Student: The target is the DsbD N-terminal domain-containing thiol:disulfide interchange protein from an Ignavibacteria bacterium.

Target sequence: MQLPLRTLATALILVFAAMNAGAQMQSGKEHVTFEKLGQITGSVGQTITVDVKAVIEEGWHTYGLTPTVGPDGLGPEPMTITAGPDTVLVAGKGITIVKGASKHRDEVWGADVEEVAGKVEIKVPLFLPAGLQQGVHNAVITVGFQMCDGQMCLAPEYIDLPIEILINNVRR

Starting minibinder, 73 residues: DEEFYEQMAKQEHAFLVEKGEVEDSPEVFERILELIKEAKEKGEDSDAYKELLALFKKAGDKTILRNLKMLNR

Computed backbone of the complex, before any changes:
Amino acid sequence: MQLPLRTLATALILVFAAMNAGAQMQSGKEHVTFEKLGQITGSVGQTITVDVKAVIEEGWHTYGLTPTVGPDGLGPEPMTITAGPDTVLVAGKGITIVKGASKHRDEVWGADVEEVAGKVEIKVPLFLPAGLQQGVHNAVITVGFQMCDGQMCLAPEYIDLPIEILINNVRR
Amino acid sequence: DEEFYEQMAKQEHAFLVEKGEVEDSPEVFERILELIKEAKEKGEDSDAYKELLALFKKAGDKTILRNLKMLNR
Repeated sequence: MQLPLRTLATALILVFAAMNAGAQMQSGKEHVTFEKLGQITGSVGQTITVDVKAVIEEGWHTYGLTPTVGPDGLGPEPMTITAGPDTVLVAGKGITIVKGASKHRDEVWGADVEEVAGKVEIKVPLFLPAGLQQGVHNAVITVGFQMCDGQMCLAPEYIDLPIEILINNVRR
Repeated sequence: DEEFYEQMAKQEHAFLVEKGEVEDSPEVFERILELIKEAKEKGEDSDAYKELLALFKKAGDKTILRNLKMLNR
């Protein structure tokens, strides 16, 4: 019986042609632009608030920070914001979306969801750990999100936003 | 639209490969694409829909569930 060899070769040829014609996978990063953070100044033990700003492309949206589920235990992927390394920068409690968020009933999820679209502003409290020496330290704020366009959601993405921390410790 | 199903199949295939649940092969991609199309056509009671849900549970992928719910609305 030589069916497997001929069947496999025929199937591979057809599938290979389809793969060669396949479009590049869309990324949610293509539908949002984040403003650079640059440098901030602070002292050890201080909590400072940084504005994370973005513009989401018209026709696209993501979801807010609060996990929400409907009756079946399913819900949209929440936005996440973290910071690091922990020796330089720690994200505090009380991260808030101050622009771009709106709540509505979403029949797909059977729940009230927070959608985020358009011009987005997020207030991120950031703690500067003890032990940082004077000078410049490099850190990162990482934003996780899932971008959706009303027909489907793309794969979750993470964007790293570099930030420089200038530590100017005043001992007095 | 066919581009819509292909995008969904590509991202879900890539996710399953990353998790070590399936092979990075054209046969697996075409199977996933077939399942998505059948789940749309036949709805959430179909064997195709149930097979996609099983893959989600095994891999922990909530994206396919969200897209299946959007697809059948």

How does this design sit?

Tutor: All structures and binding effects here are computed predictions, not measurements. The binder lays helices 1 and 4 against a site made mostly of loops. From helix 1, Phe4, Gln7, Met8 and Gln11 gather around the target's Gln151 to Ala155, while Lys10 and Ala14 rest on its Met25. From helix 4, Asn67 and Met70 meet the target's Met152, and Arg66 and Lys69 form salt bridges with its Glu77 and Asp72, respectively.

Student: Is Glu27Arg in the binder bad news for binding?

Tutor: It is predicted to be neither good nor bad, so the starting design remains the incumbent. Neither side chain at this helix 2 position keeps a hold on the target, which probably explains why reversing the charge matters so little.

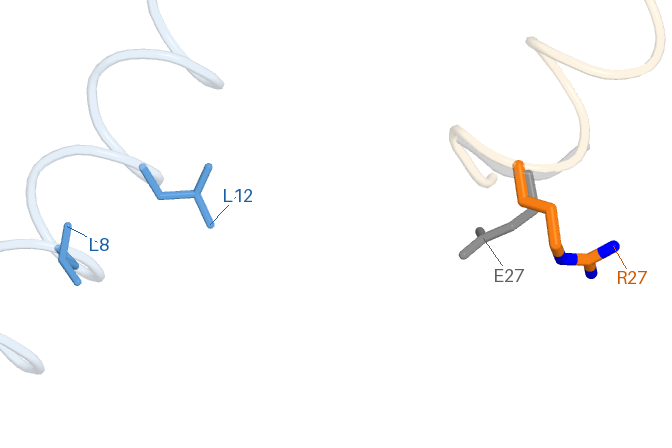
Glu27Arg near target Leu8 and Leu12, with the old side chain gray, the new one orange and target residues blue. These views use one predicted model apiece and draw its polar contacts as dashes; the text follows the consensus of the predictions, so the two can differ.

Student: Is the binder improved by Glu30Asp?

Tutor: It appears not; predicted binding is about the same, and the incumbent stays. This shortens an acidic side chain on helix 2, with no lasting target contact before or after.

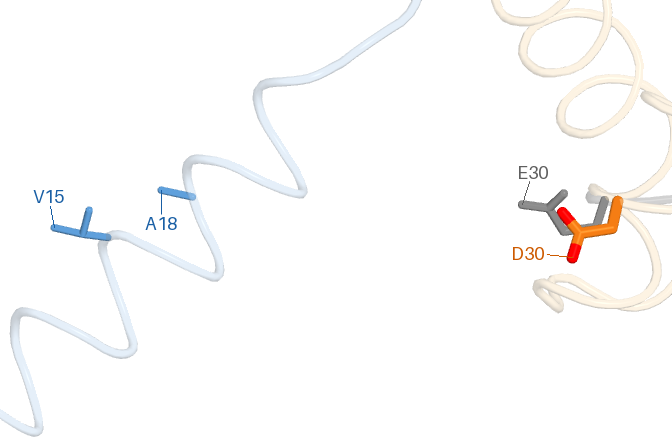
Glu30Asp with target Val15 and Ala18.

Student: Should Leu65Pro be considered a gain-of-binding change?

Tutor: No, it is predicted to lose binding. Leu65 on helix 4 lies against the target's Leu74, whereas the proline candidate cannot be placed reliably. Proline offers less hydrophobic reach and lacks the backbone NH a helix needs, so it may also disturb the neighboring interface residues.

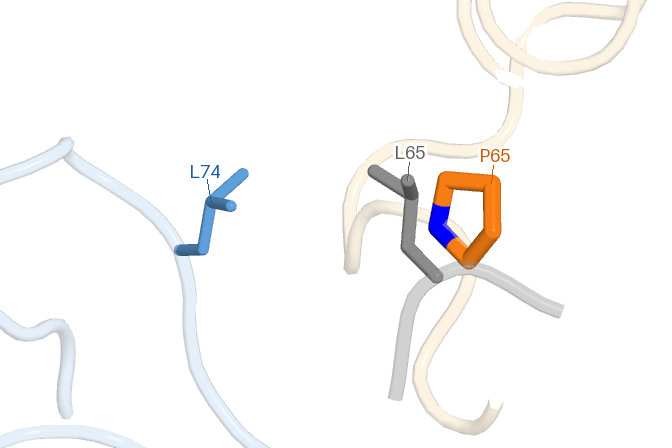
Leu65Pro with target Leu74.

Student: I'm worried Lys69Leu might wreck binding. Should I be?

Tutor: Yes, binding is predicted to worsen. Lys69, also on helix 4, pairs with the target's Asp72, hydrogen-bonds to its Val108 backbone and leans on Val108 and Trp109. The leucine candidate has no dependable binding mode to inspect, but its side chain can supply neither the charge nor the hydrogen bond.

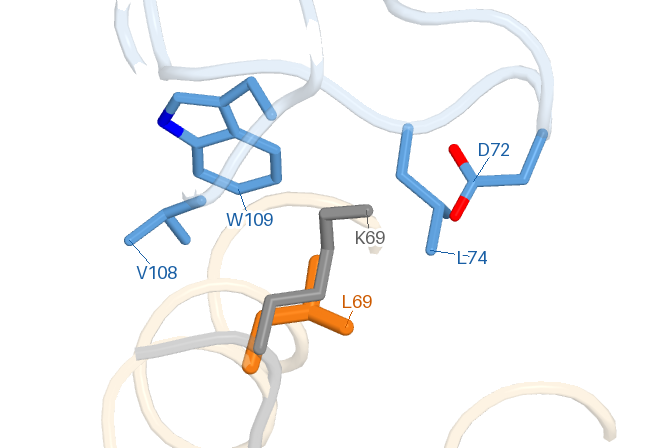
Lys69Leu with target Asp72, Leu74, Val108 and Trp109.

Student: Is Asn67Ile a gain or a loss, in your view?

Tutor: A large predicted loss. Asn67 on helix 4 nestles against the target's Met152 and Cys153 and hydrogen-bonds to the Cys153 backbone. With isoleucine, the binder's placement becomes uncertain. A branched hydrocarbon here may leave that backbone without a polar partner.

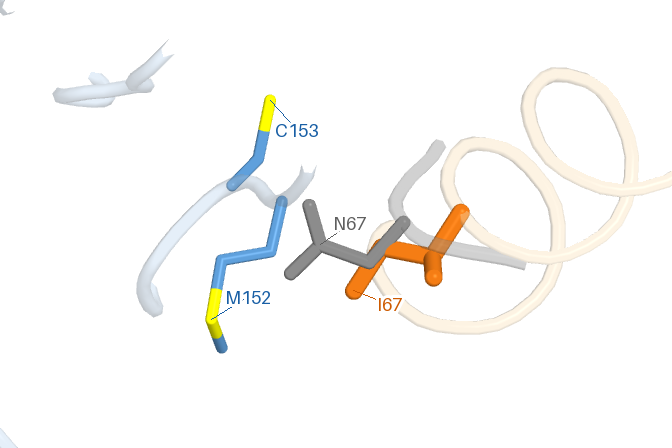
Asn67Ile with target Met152 and Cys153.

Student: Does Ala14Pro spell bad news?

Tutor: Yes, predicted binding is weaker. Ala14 on helix 1 touches the target's Met25, and proline does not maintain that contact. It plausibly distorts a helix that alanine suits well.

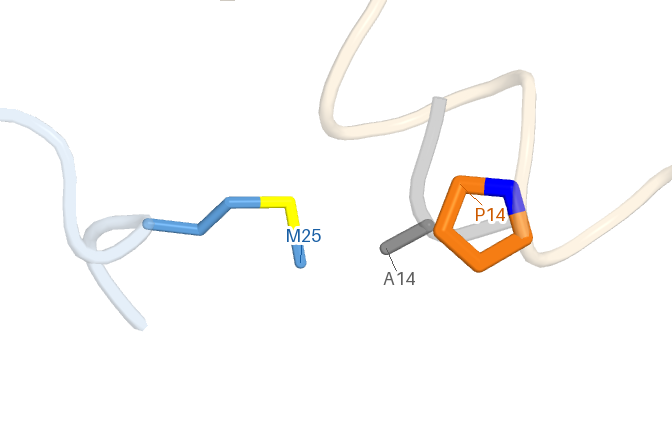
Ala14Pro with target Met25.

Student: Does Lys58Glu improve the binder?

Tutor: It appears so in the predictions, and this candidate becomes the incumbent. Neither residue at this helix 3 position engages the target steadily, though the binder's Lys69 now also touches the target's Leu74. The charge reversal might act through the binder's own fold, but the contacts leave the cause open.

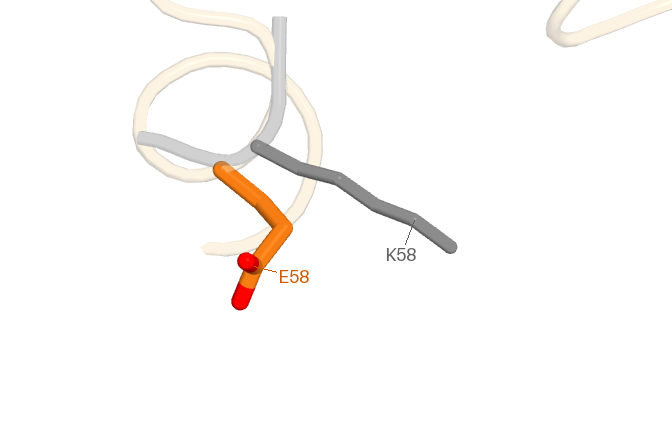
Lys58Glu, with no target residue close enough to be drawn.

Student: Would Lys69Ile count as a gain?

Tutor: No, it is expected to bind worse than the incumbent. The binder shifts, and isoleucine keeps only the packing on the target's Val108. Gone are the salt bridge to Asp72, the backbone hydrogen bond and the contacts with Leu74 and Trp109. Together with leucine, this suggests the site needs both lysine's long stem and its charged tip.

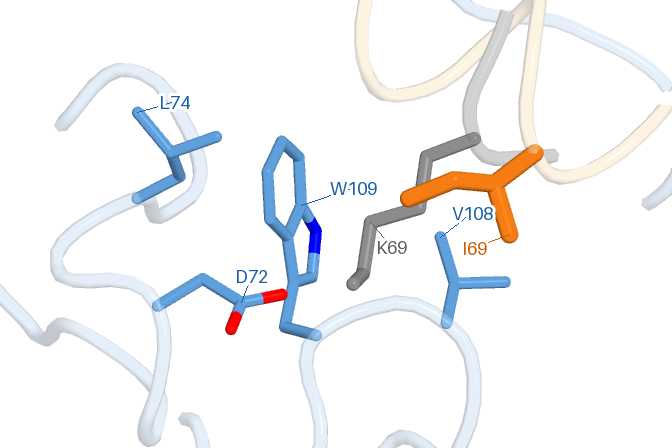
Lys69Ile with target Asp72, Leu74, Val108 and Trp109.

Student: Should I worry about Tyr49Trp?

Tutor: Yes, modelled binding worsens. Neither ring at this helix 3 position has a stable target contact, yet the binder moves. Its Gln7 loses the hydrogen bond to the target's Gln26 backbone and the packing on Leu154, and its Arg66 stops packing against the target's Gly75. Perhaps the larger ring alters how the binder's helices fit together.

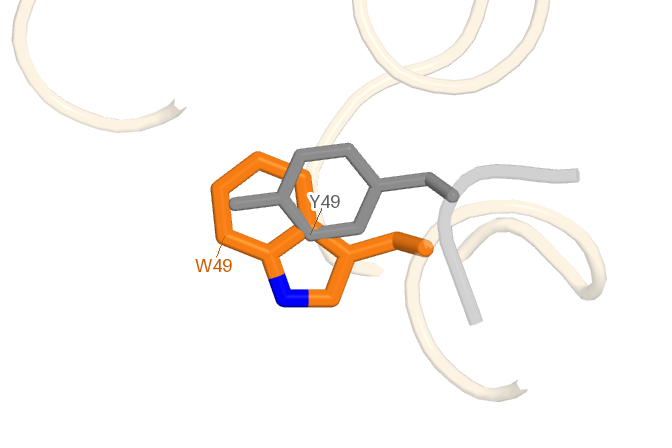
Tyr49Trp, with no target residue near enough to be drawn.

Student: Which way does Asn67Leu go, gain or loss?

Tutor: A large loss, by prediction. As with isoleucine, no trustworthy arrangement emerges. Leucine is close to asparagine in size and shape, so the likelier problem is the missing amide and its hydrogen bond to the target's Cys153 backbone.

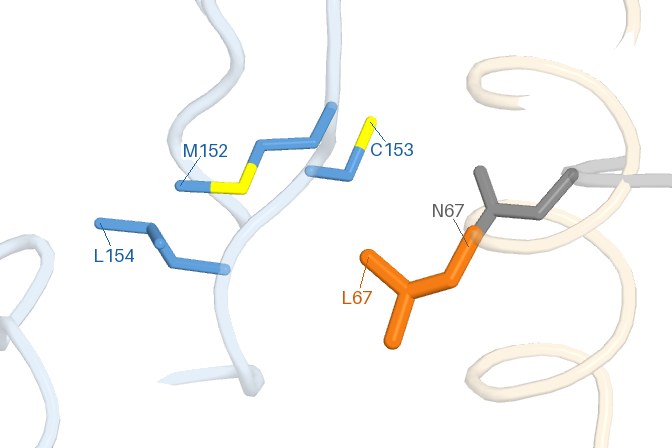
Asn67Leu with target Met152, Cys153 and Leu154.

Student: Are Phe4Tyr and Val22Ile together bad news?

Tutor: No, they are predicted to be good news, and both enter the incumbent. On helix 1, Tyr4 retains phenylalanine's packing on the target's Gln151 and Met152 and adds packing and a hydrogen bond with Asp149. In a binder loop, Ile22 just grazes the target's Leu12, where valine had no regular contact. The binder also shifts, and its Arg66 loses packing on the target's Gly75. Since the changes come together, neither can take the credit alone.

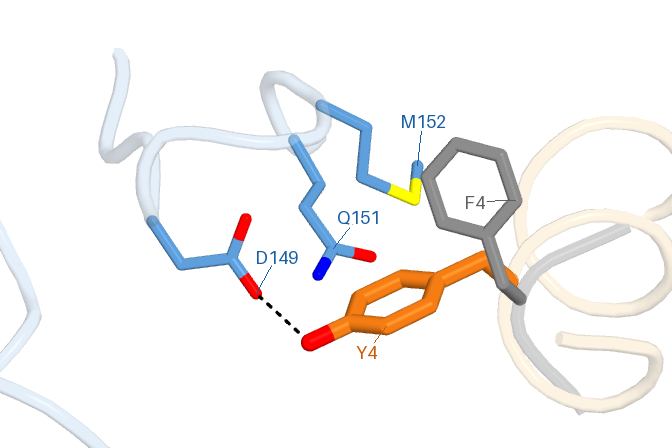
Phe4Tyr with target Asp149, Gln151 and Met152, the old binder laid onto the new pose.

Student: Is the binder improved by Arg31Tyr with Asn67Gln?

Tutor: It appears not; predicted binding is far worse, and the complex is too uncertain to read contacts from. Arg31 on helix 2 only brushes the target's Leu5, while Asn67 holds its Cys153 backbone. Glutamine keeps the amide but may put it too far out. That fits the other losses at position 67, although Arg31Tyr could contribute.

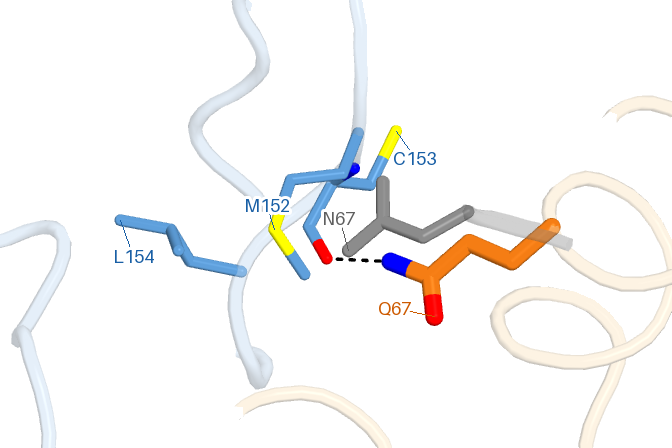
Asn67Gln with target Met152, Cys153 and Leu154.

Student: Should Gln7Met be considered a gain of binding?

Tutor: No, it loses binding in the predictions. Methionine at this helix 1 position still touches the target's Gln26 and Met152, but the binder shifts, and glutamine's hydrogen bond to the Gln26 backbone and contact with Leu154 disappear. Similar length seems insufficient without the polar end.

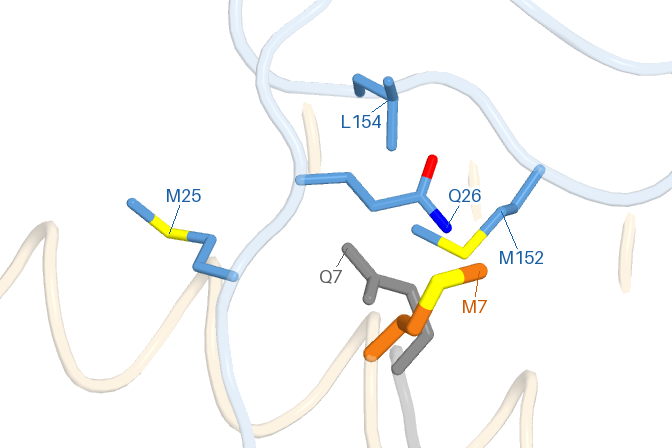
Gln7Met with target Met25, Gln26, Met152 and Leu154.

Student: I'm worried Tyr4Met might damage binding. Should I be?

Tutor: No, it is predicted to enhance it, and Met4 joins Ile22 and Glu58 in the incumbent. Methionine keeps the packing on the target's Gln151 and Met152 but gives up Asp149. The binder moves, and its Met70 loses touch with the target's Gly150. So tyrosine's hydrogen bond looks dispensable. A flexible side chain may fit better, but the contacts alone don't explain the gain.

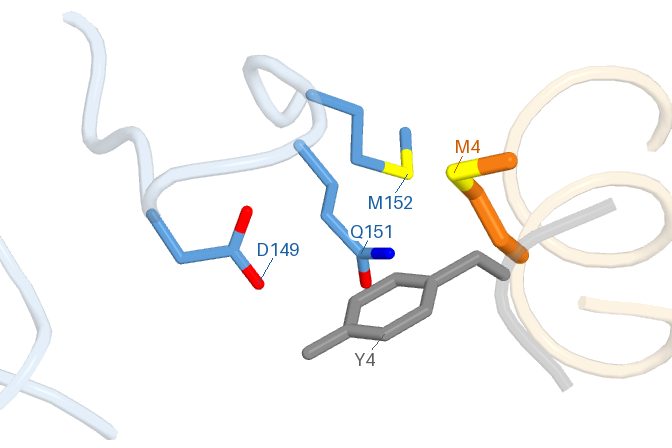
Tyr4Met with target Asp149, Gln151 and Met152.

Student: Do you see Lys10Leu as a gain or a loss?

Tutor: Seemingly neither; it is a predicted wash, so the incumbent keeps lysine. Both side chains lie on the target's Met25 from helix 1, despite a shift in the binder's position. Hydrocarbon contact probably matters more here than charge.

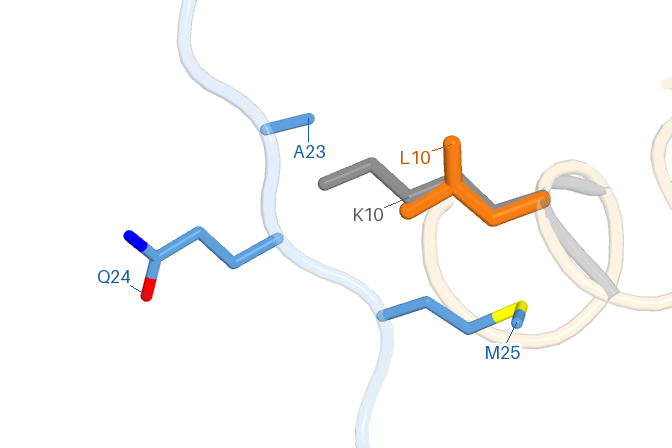
Lys10Leu with target Ala23, Gln24 and Met25, the old binder laid onto the new pose.

Student: Is Gln11His with Met70Tyr bad news for binding?

Tutor: Yes, very bad news by prediction. Gln11 on helix 1 hydrogen-bonds to the target's backbone at Cys153 and Ala155 and rests on Leu154; histidine merely touches Ala155. On helix 4, Tyr70 keeps methionine's contacts with the target's Gln151 and Met152, adds Val108, Gly150 and Cys153, and hydrogen-bonds to the target's Tyr63. Meanwhile, the binder's Gln7 and Arg66 lose the target's Leu154 and Leu74, respectively. The lost backbone bonds may outweigh tyrosine's additions, or the ring may crowd the site; this pair cannot tell us which.

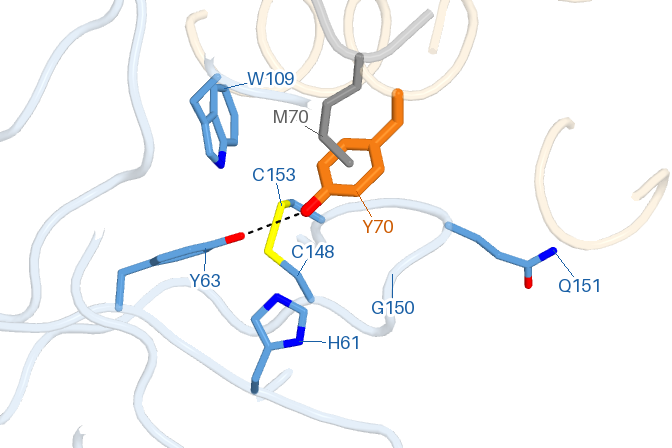
Met70Tyr with target His61, Tyr63, Trp109, Cys148, Gly150, Gln151 and Cys153.

Student: Which design is best overall?

Tutor: The one carrying Phe4Met, Val22Ile and Lys58Glu relative to the start. It is predicted to bind far better than the starting design, with a confidently modelled interface.

Final sequence: DEEMYEQMAKQEHAFLVEKGEIEDSPEVFERILELIKEAKEKGEDSDAYKELLALFKEAGDKTILRNLKMLNR

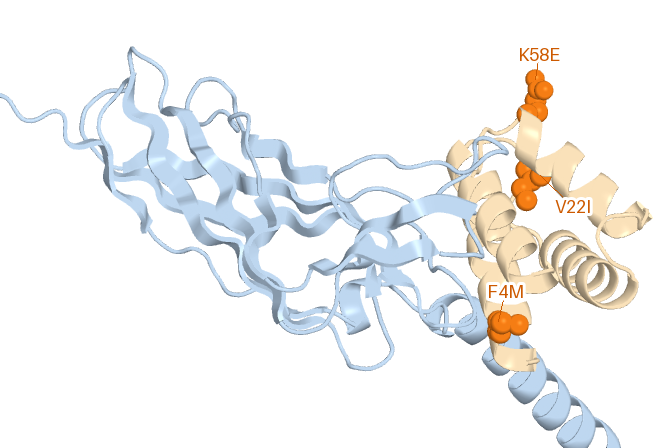
The final complex, with the target pale blue, the binder pale orange and side chains that differ from the start as orange spheres.

Student: What does this target want from a binder?

Tutor: The predictions favor polar side chains that reach its loop backbone: the binder's Asn67 at Cys153, Gln7 at Gln26 and, less cleanly tested, Gln11 at Cys153 and Ala155. They also favor a long, positive residue at binder position 69, pairing with the target's Asp72 while lying along Leu74, Val108 and Trp109. The binder's Arg66 similarly pairs with the target's Glu77 and, like Thr63, hydrogen-bonds to its Gln146, though neither position is varied here.

Around these sits hydrophobic packing: the binder's Met4, Met8 and Met70 on the target's Met152, Leu65 on its Leu74, and Ala14 on its Met25, where position 10 accepts lysine or leucine. Glu58 is favored despite lying outside the interface. The predictions argue against hydrophobic replacements at binder positions 7, 67 and 69, proline at helical positions 14 and 65, and tryptophan at 49. Extra contacts alone do not ensure better predicted binding, particularly when the hydrogen bonds to the target's backbone are lost.